The target is the N-acetylneuraminate anomerase NanQ. Its binding site here combines a largely nonpolar helix face, nearby strand and loop residues, and the C-terminal end of the chain.

Target sequence: MMMGEVQSLPSAGLHPALQDALTLALAARPQEKAPGRYELQGDNIFMNVMTFNTQSPVEKKAELHEQYIDIQLLLNGEERILFGMAGTARQCEEFHHEDDYQLCSTIDNEQAIILKPGMFAVFMPGEPHKPGCVVGEPGEIKKVVVKVKADLMA

The starting design is an 88-residue minibinder that lays two helices across this site.

Starting sequence: NNLTRAERKKVLKAEYAELQKELDAIYKEKRPVRRQQRAVAKAGREQGGMSGGLSARMKVLDAENARLIAEWSVVFRRAIPVLEEIND

Predicted complex (target, then binder):
């Protein structure tokens, strides 16, 4: 996991391919897009634009992926994301290969970050995360999740 | 100069589509190289180390993969300003 701000892009800490993917996503103007899936480079790089109300962490399950890297960029509102190191997800359900996700009940040594507009977090395959959590009270957020096929990095 | 805004946008979308086809072709060429790299690494783990033959094979595969990454990066970075202008 790593985090940053689009105002401080480029950063010395972000892999060049992820920086390029995020830069391409920003060129697509996600702030102006309706919720939905948008291909940036076929199925290798796409983005999901989402609008929803944040929820209590206890009402949500953790998720993790195997094929794609997540770049989760907050556009509006405030968001708490709970997460852990690779291998710390527990009580996991069946993996859904078609949509590249697995839901898990808990995260050992759970950590938290708070995103403000223009901030992003990167989750590698196997890193459990629980996005869309309240900071204080439930509120509407707009975010974009850029999906980058992990094999592009290798 | 000779194109309307709508005509220019259509030209840019065609350029973007061609760059996307080129990127896809590079990725498709990369996939078998990655598969072979993983197979060589697996063989090395199973043998308790990298033999001279496995090491030489990996060196060739690493060079092929690095070339493909460089080609992909050049094409990808050309796509960014095209998409920016489409949405301008």
């Amino acid at each position: 996991m790593m985090m940053g701000e689009v105002q401080s892009l480029p950063s010395a800490g972000l892999h060049p391919a992820l920086q390029d993917a995020l830069t391409l996503a920003l060129a697509a103007r996600p702030q102006e897009k309706a919720p939905g899936r948008y291909e940036l480079q076929g199925d290798n790089i796409f983005m999901n634009v989402m609008t929803f109300n944040t929820q209590s962490p206890v009402e949500k399950k953790a998720e993790l992926h195997e094929q794609y890297i997540d770049i989760q960029l907050l556009l509006n509102g405030e968001e708490r994301i709970l997460f852990g190191m690779a291998g710390t997800a527990r009580q996991c359900e069946e993996f859904h290969h078609e949509d590249d996700y697995q839901l898990c009940s808990t995260i050992d040594n759970e950590q938290a970050i708070i995103l403000k507009p223009g901030m992003f977090a990167v989750f590698m395959p196997g890193e459990p995360h629980k996005p869309g959590c309240v900071v204080g009270e439930p509120g509407e957020i707009k975010k974009v999740v850029v999906k980058v096929k992990a094999d592009l990095m290798a | 100069n000779n194109l309307t805004r709508a005509e220019r946008k259509k030209v840019l979308k065609a350029e973007y589509a061609e760059l996307q086809k080129e990127l896809d072709a590079i990725y498709k060429e990369k996939r078998p190289v990655r598969r072979q790299q993983r197979a060589v690494a697996k063989a090395g783990r199973e043998q308790g180390g990298m033999s001279g033959g496995l090491s030489a094979r990996m060196k060739v595969l690493d060079a092929e993969n690095a070339r493909l990454i460089a080609e992909w990066s050049v094409v990808f970075r050309r796509a960014i300003p095209v998409l920016e202008e489409i949405n301008d």

All structures and binding effects described here are computed, and it would take experiments to confirm them. Each candidate is made from, and compared with, the best design so far, called the parent. NanQ residues are marked as the target's, and all others belong to the binder.

## Candidate 1: position 16

What does Y16->V do in the first helix?

It is computed to be strongly unfavorable. Y16 hydrogen-bonds to the backbone of target L40, in a strand, whereas the valine variant cannot be placed on the target reliably. Valine has neither the reach nor the hydroxyl for that bond and suits helices less well, which may explain the loss.

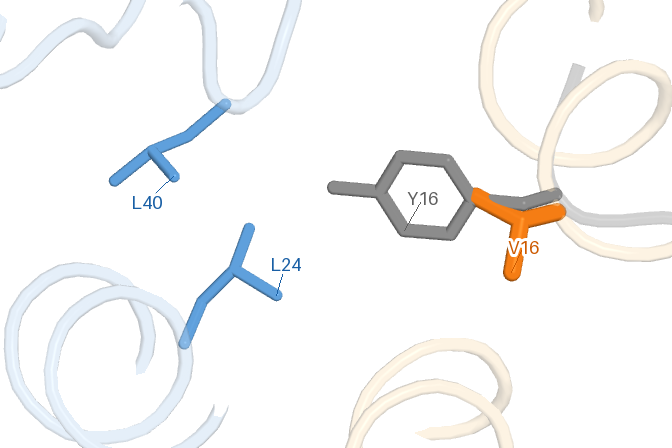
Y16->V is shown near target L24 and L40, with the old side chain gray, the new one orange and target residues blue. These views use one predicted model apiece and draw its polar contacts as dashes; the text follows the consensus of the predictions, so the two can differ.

## Candidate 2: position 88

How does D88->F fare at the binder's tip?

Predicted affinity is lower. D88 forms a salt bridge with target R29, a loop residue that phenylalanine only grazes. A large nonpolar ring left with little to cover it is a plausible cost.

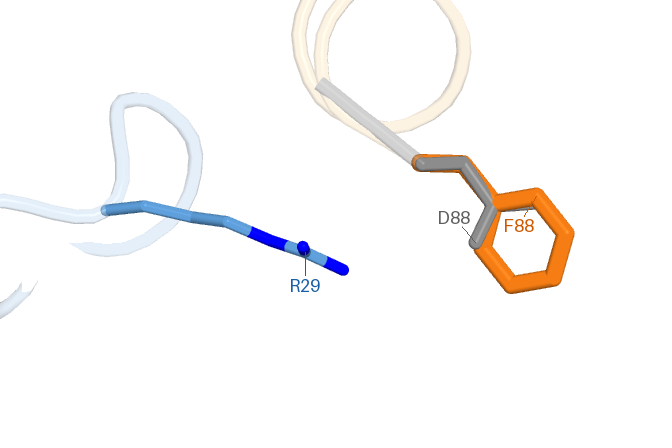
D88->F is shown beside target R29.

## Candidate 3: position 69

Is I69->K, in the second helix, expected to help or hurt?

It is expected to help, and this candidate becomes the parent. Isoleucine hardly reaches target A154, while the longer, flexible lysine rests against it. A positive charge may also suit the end of the target chain.

Other contacts shift too. Y27 gains packing and a hydrogen bond with target D151, as K30 and R38 lose their bonds to it, and W72 trades target I45 for target Q41. The benefit may lie in this wider rearrangement.

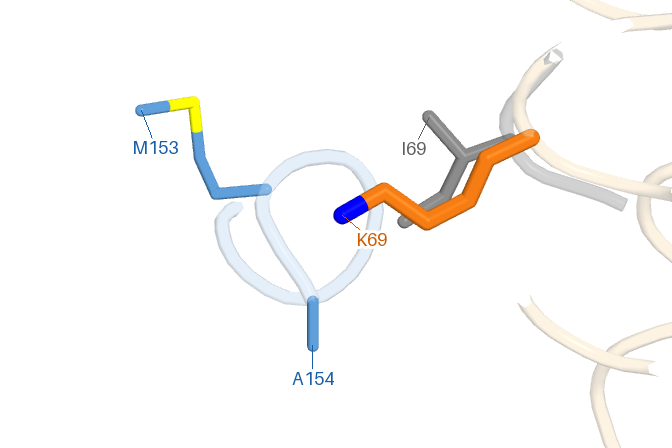
I69->K is shown with target M153 and A154.

## Candidate 4: position 67

With K69 in place, what follows from R67->K?

The candidate is about level with the parent by the score and is not kept. Neither side chain makes lasting contact with the target from this second-helix position, and the positive charge is preserved, so the interface probably feels little difference.

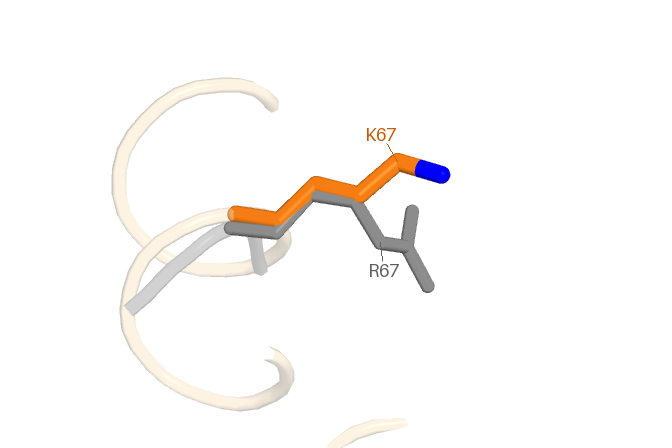
R67->K is shown with no target residue near enough to draw.

## Candidate 5: position 30

Does K30->R in the first helix change the prediction?

Predicted affinity is essentially unchanged, and the parent stays. Lysine hydrogen-bonds to the backbone of target A154, while arginine bonds to that of target L152. Both side chains are good donors to backbone oxygens, so the trade appears to be even.

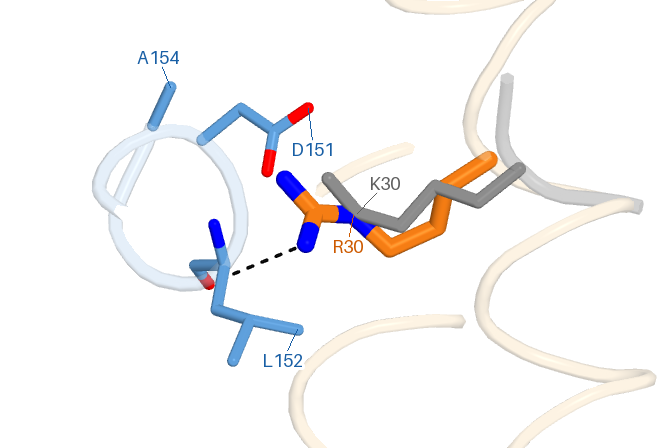
K30->R is shown with target D151, L152 and A154.

## Candidate 6: position 77

What is the effect of R77->N in the second helix?

The replacement is computed to be unfavorable. R77 lies against D20 on the target helix and forms a salt bridge with it. The shorter, neutral asparagine holds no lasting contact, and neighboring F76 loses touch with target A21. This acidic spot seems to prefer a long, positive partner.

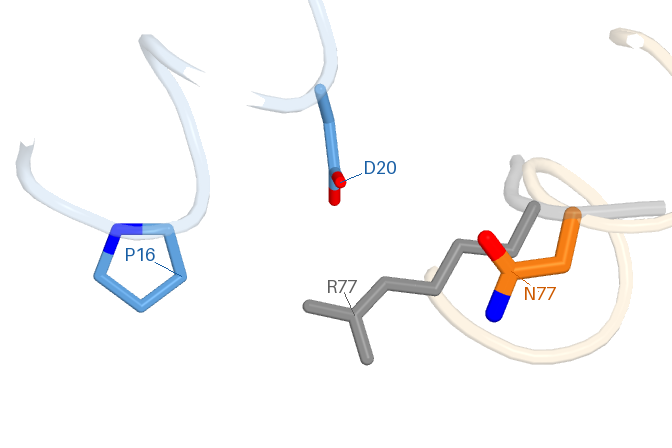
R77->N is shown near target P16 and D20.

## Candidate 7: positions 20 and 73

How does Q20->E + S73->N, with a replacement in each helix, compare with the parent?

It is far inferior by the score. E20 still rests on target Q41 and adds hydrogen bonds to that residue and the backbone of target G42. N73 gives up serine's faint contact with target D20.

Farther away, N65 and K69 lose their contacts with target A154, and F76 loses target A21. These losses may outweigh the new hydrogen bonds, though neither replacement can be blamed alone.

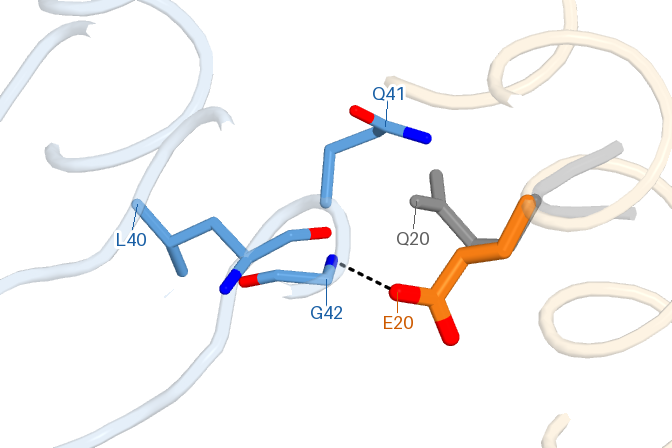
Q20->E is shown with target L40, Q41 and G42.

## Candidate 8: position 80

What happens when I80->A shortens a side chain in the second helix?

Predicted affinity is much lower. Isoleucine sits against T23 and L24 on the target helix, while alanine only brushes target L24 and A27. The missing nonpolar bulk probably leaves a gap, for which a new hydrogen bond from Q20 to the backbone of target L40 does not compensate.

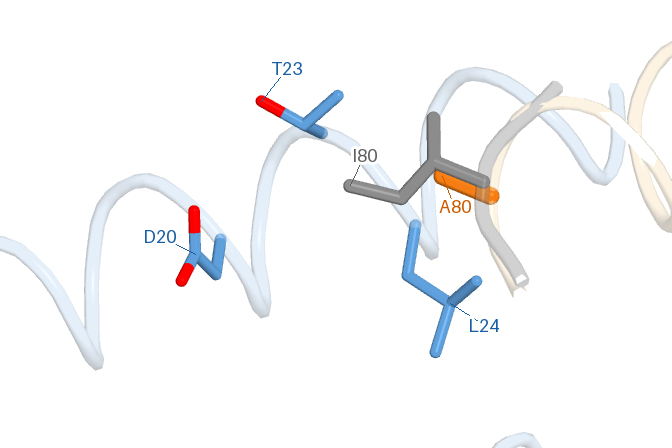
I80->A is shown facing target D20, T23 and L24.

## Candidate 9: positions 34 and 77

Which way does R34->T + R77->K move the design?

The pair is expected to hurt. T34 keeps arginine's contact with target A154, but K77 fails to hold target D20 despite its positive charge. F76 again loses target A21, and K69 exchanges packing against target A154 for a hydrogen bond to its backbone.

The resemblance to R77->N suggests that arginine's reach and broad charged group matter at position 77, although a contribution from T34 cannot be excluded.

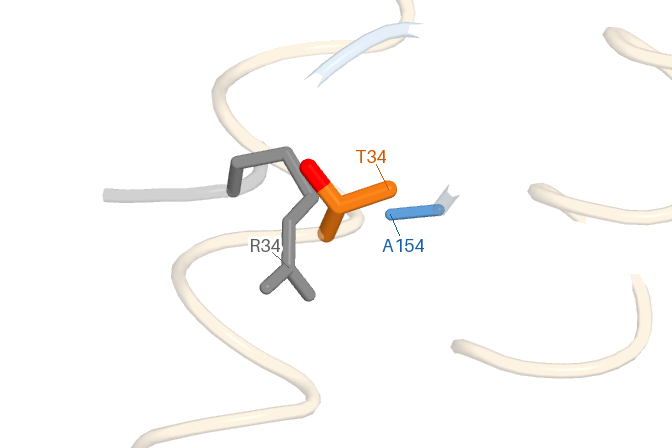
R34->T is shown beside target A154.

## Candidate 10: position 83

What does the smaller side chain of L83->V do near the end of the second helix?

The change is computed to be roughly neutral and is not carried forward. Valine meets target L24, A27 and A28 as leucine does, so this nonpolar patch appears to accept either. Elsewhere, target D151 loses Y27 but gains salt bridges with R34 and R38, and Q20 bonds to the backbone of target L40.

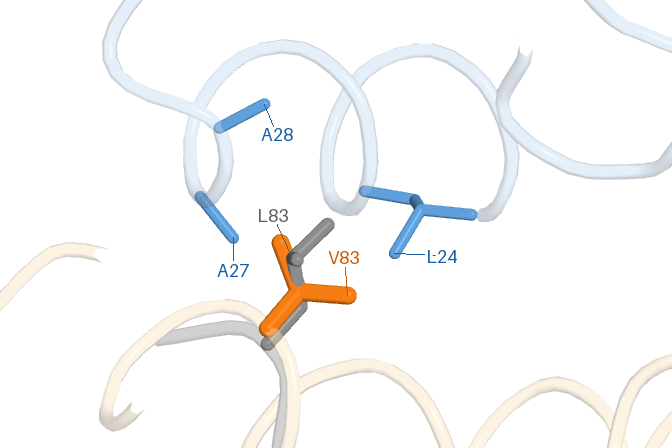
L83->V is shown with target L24, A27 and A28.

## Candidate 11: position 76

How does the design respond to F76->Q in the second helix?

It is inferior to the parent by the score. Phenylalanine covers target D20, A21, L24 and I45, spanning the helix and a neighboring strand. Glutamine only skims this area, and its polar amide is probably a poor match for a mostly nonpolar surface. K30 and R34 gain contacts near the target's C-terminus, while Y27 loses its hydrogen bond to target D151 and N87 leaves target A28.

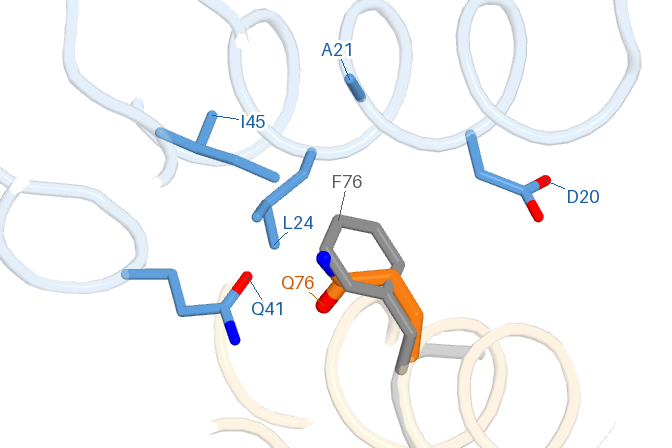
F76->Q is shown among target D20, A21, L24, Q41 and I45.

## Candidate 12: position 34

Does R34->K in the first helix make a difference?

It is expected neither to help nor to hurt appreciably, so R34 stays. Lysine lies against target A154 as arginine does, suggesting that this contact has no special need for arginine. N65 loses its hydrogen bond to the backbone of target A154 without an evident net cost.

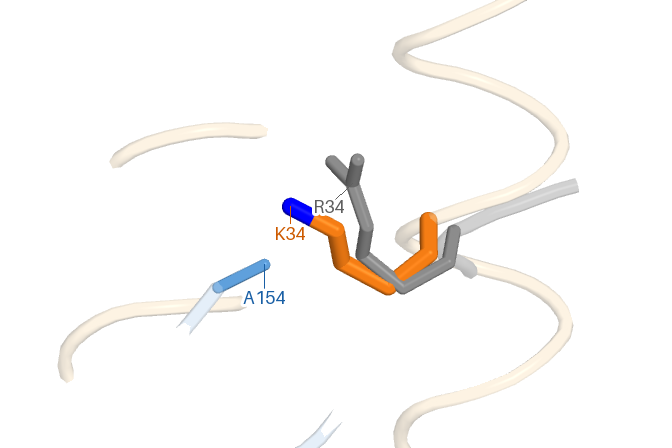
R34->K is shown next to target A154.

## Candidate 13: position 83

What comes of L83->M?

Predicted affinity is higher, and M83 joins K69 in the new parent. Methionine touches the same target residues as leucine, L24, A27 and A28, so the contacts alone do not explain the gain. Its flexible, unbranched chain may fit this patch more closely than branched leucine or valine can.

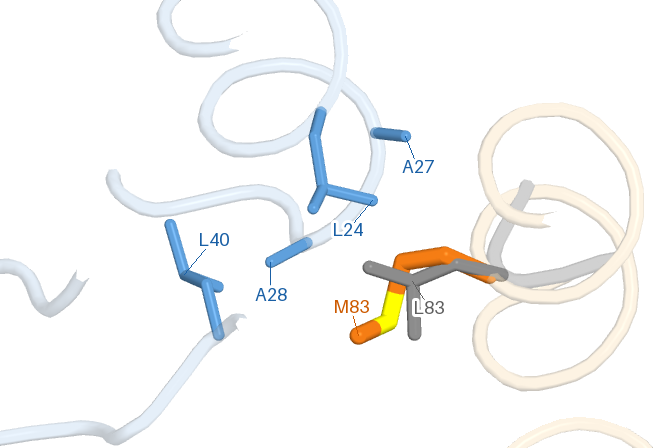
L83->M is shown with target L24, A27, A28 and L40.

## Candidate 14: positions 80 and 87

How does I80->F + N87->Q, which enlarges both side chains, perform?

The pair is computed to be highly unfavorable. In the parent, I80 meets target T23 and L24, while N87 lies against target A28 and R29 and hydrogen-bonds to the latter through its own backbone. The candidate has no trustworthy bound arrangement, so its contacts cannot be read. Crowding is a possible cause, but it cannot be assigned to either replacement.

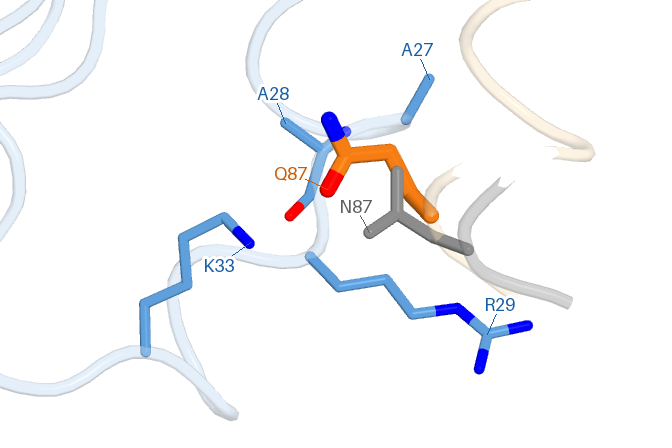
N87->Q is shown near target A27, A28, R29 and K33, with the variant laid onto the parent's pose.

## Candidate 15: position 88

What does reversing a charge with D88->R do?

Predicted affinity stays about the same, and D88 is retained. The salt bridge with target R29 disappears, leaving only a glancing contact, so that bridge seems dispensable. The earlier cost of D88->F may therefore reflect phenylalanine's nonpolar character, since aspartate and arginine are both comfortable in water.

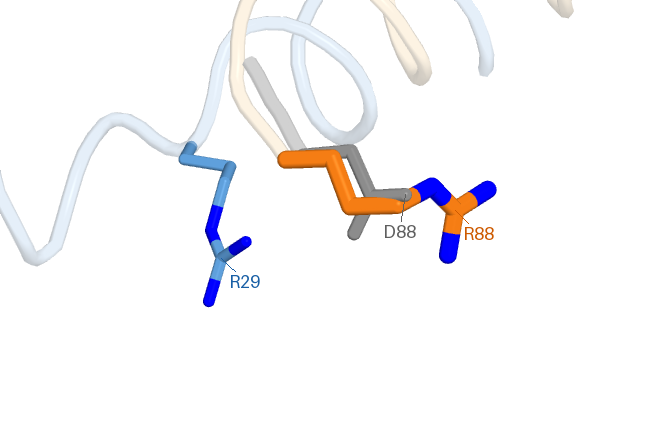
D88->R is shown beside target R29.

## Candidate 16: positions 30 and 76

Where does K30->R + F76->L stand against the parent?

It is superior by the score, and both replacements pass into the new parent. The hydrogen bond from position 30 moves from the backbone of target A154 to that of target D151. Leucine keeps contact with target D20 and I45 while giving up target A21 and L24, and N87 gains a hydrogen bond to target K33.

Unlike glutamine, leucine keeps position 76 nonpolar, and being smaller than phenylalanine it may let the helix settle differently. The neutral result for K30->R alone points toward L76, but that comes from an earlier parent, and the two replacements may act together.

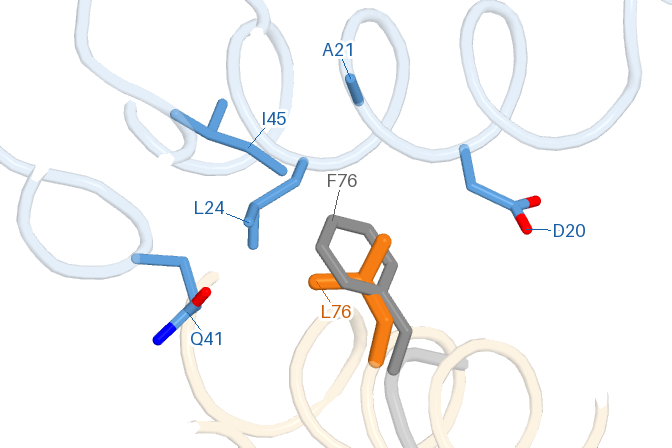
F76->L is shown among target D20, A21, L24, Q41 and I45.

## Candidate 17: positions 65 and 80

What is predicted for N65->L + I80->R, both in the second helix?

The combination is expected to hurt badly. Leucine cannot reproduce asparagine's hydrogen bond to the backbone of target A154 and scarcely reaches that residue. R80 keeps target T23 but loses target L24, and it brings a charge to a largely nonpolar surface. The result agrees with the sensitivity seen for I80->A, though both replacements may contribute.

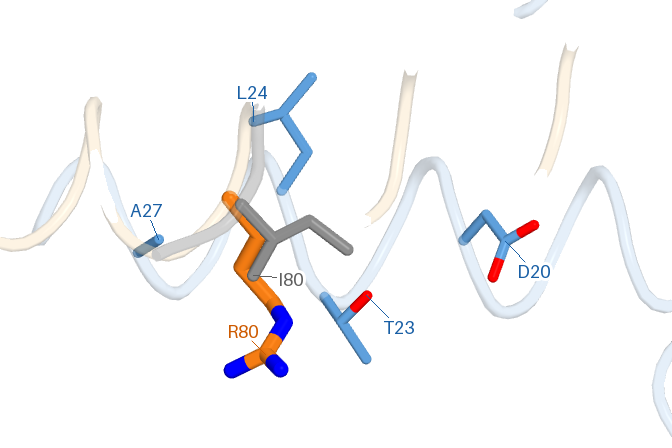
I80->R is shown with target D20, T23, L24 and A27.

## Candidate 18: positions 69 and 76

How does K69->T + L76->Q turn out?

Its predicted affinity is far lower, and the parent stands. K69 hydrogen-bonds to the backbone of target M153 and rests on target A154, whereas the short threonine holds neither. Q76 makes only fleeting contact where leucine sits against target D20 and I45. W72 gains target A17, and Q20 loses its hydrogen bond to target Q41. Earlier candidates suggest a cost at both edited positions, but their shares are unknown.

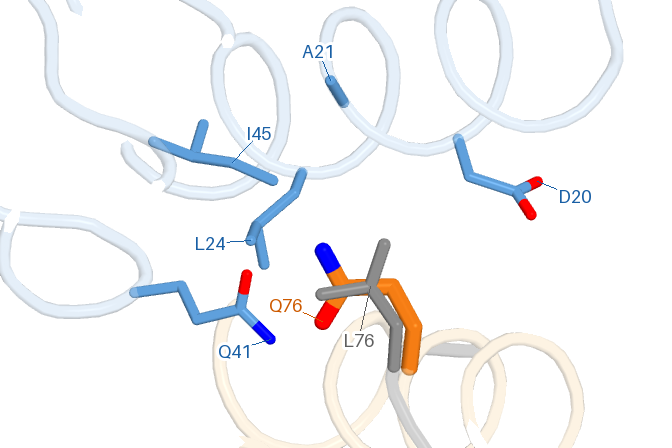
L76->Q is shown among target D20, A21, L24, Q41 and I45.

## The resulting design

The best design is candidate 16, which carries K30->R + I69->K + F76->L + L83->M. It is far superior to the start by the score, and its interface is modelled with confidence.

Final sequence: NNLTRAERKKVLKAEYAELQKELDAIYKERRPVRRQQRAVAKAGREQGGMSGGLSARMKVLDAENARLKAEWSVVLRRAIPVMEEIND

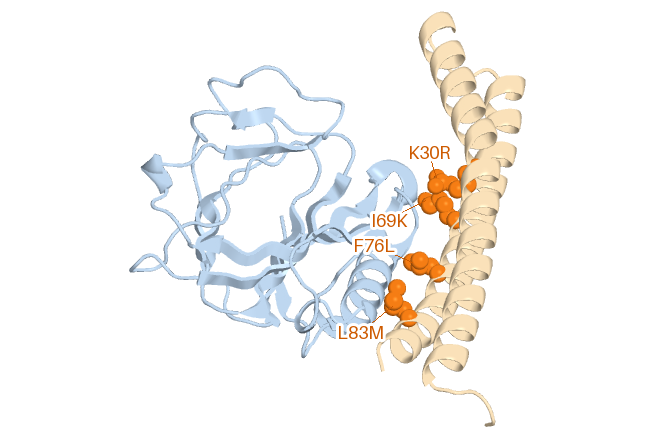
The final complex is shown with the target pale blue, the binder pale orange and the side chains that differ from the start as orange spheres.

## What NanQ wants from a binder

Along the target's helix face and adjoining strand, the predictions favor nonpolar side chains of suitable shape: leucine at position 76 against target I45, isoleucine at 80 against target T23 and L24, and methionine at 83 against target L24, A27 and A28. Beside them, arginine at 77 is the preferred partner for target D20.

At the target's C-terminus, the favored design offers hydrogen-bond donors, with R30, N65 and K69 reaching the backbone and Y27 bonding to target D151. The evidence is clearest for the long lysine at 69. On the strands, Y16 appears to be an important anchor to the backbone of target L40. Q20, L23 and W72 surround target Q41, but are not tested individually.

The predictions argue against shrinking Y16 to valine or I80 to alanine, putting glutamine at 76, shortening R77, or placing phenylalanine at 88. Phenylalanine or arginine at 80 and glutamate at 20 are also suspect, though they appear only in paired replacements. There is more freedom at positions 34 and 67, which accept lysine, and at 88, where either charge gives similar predicted affinity.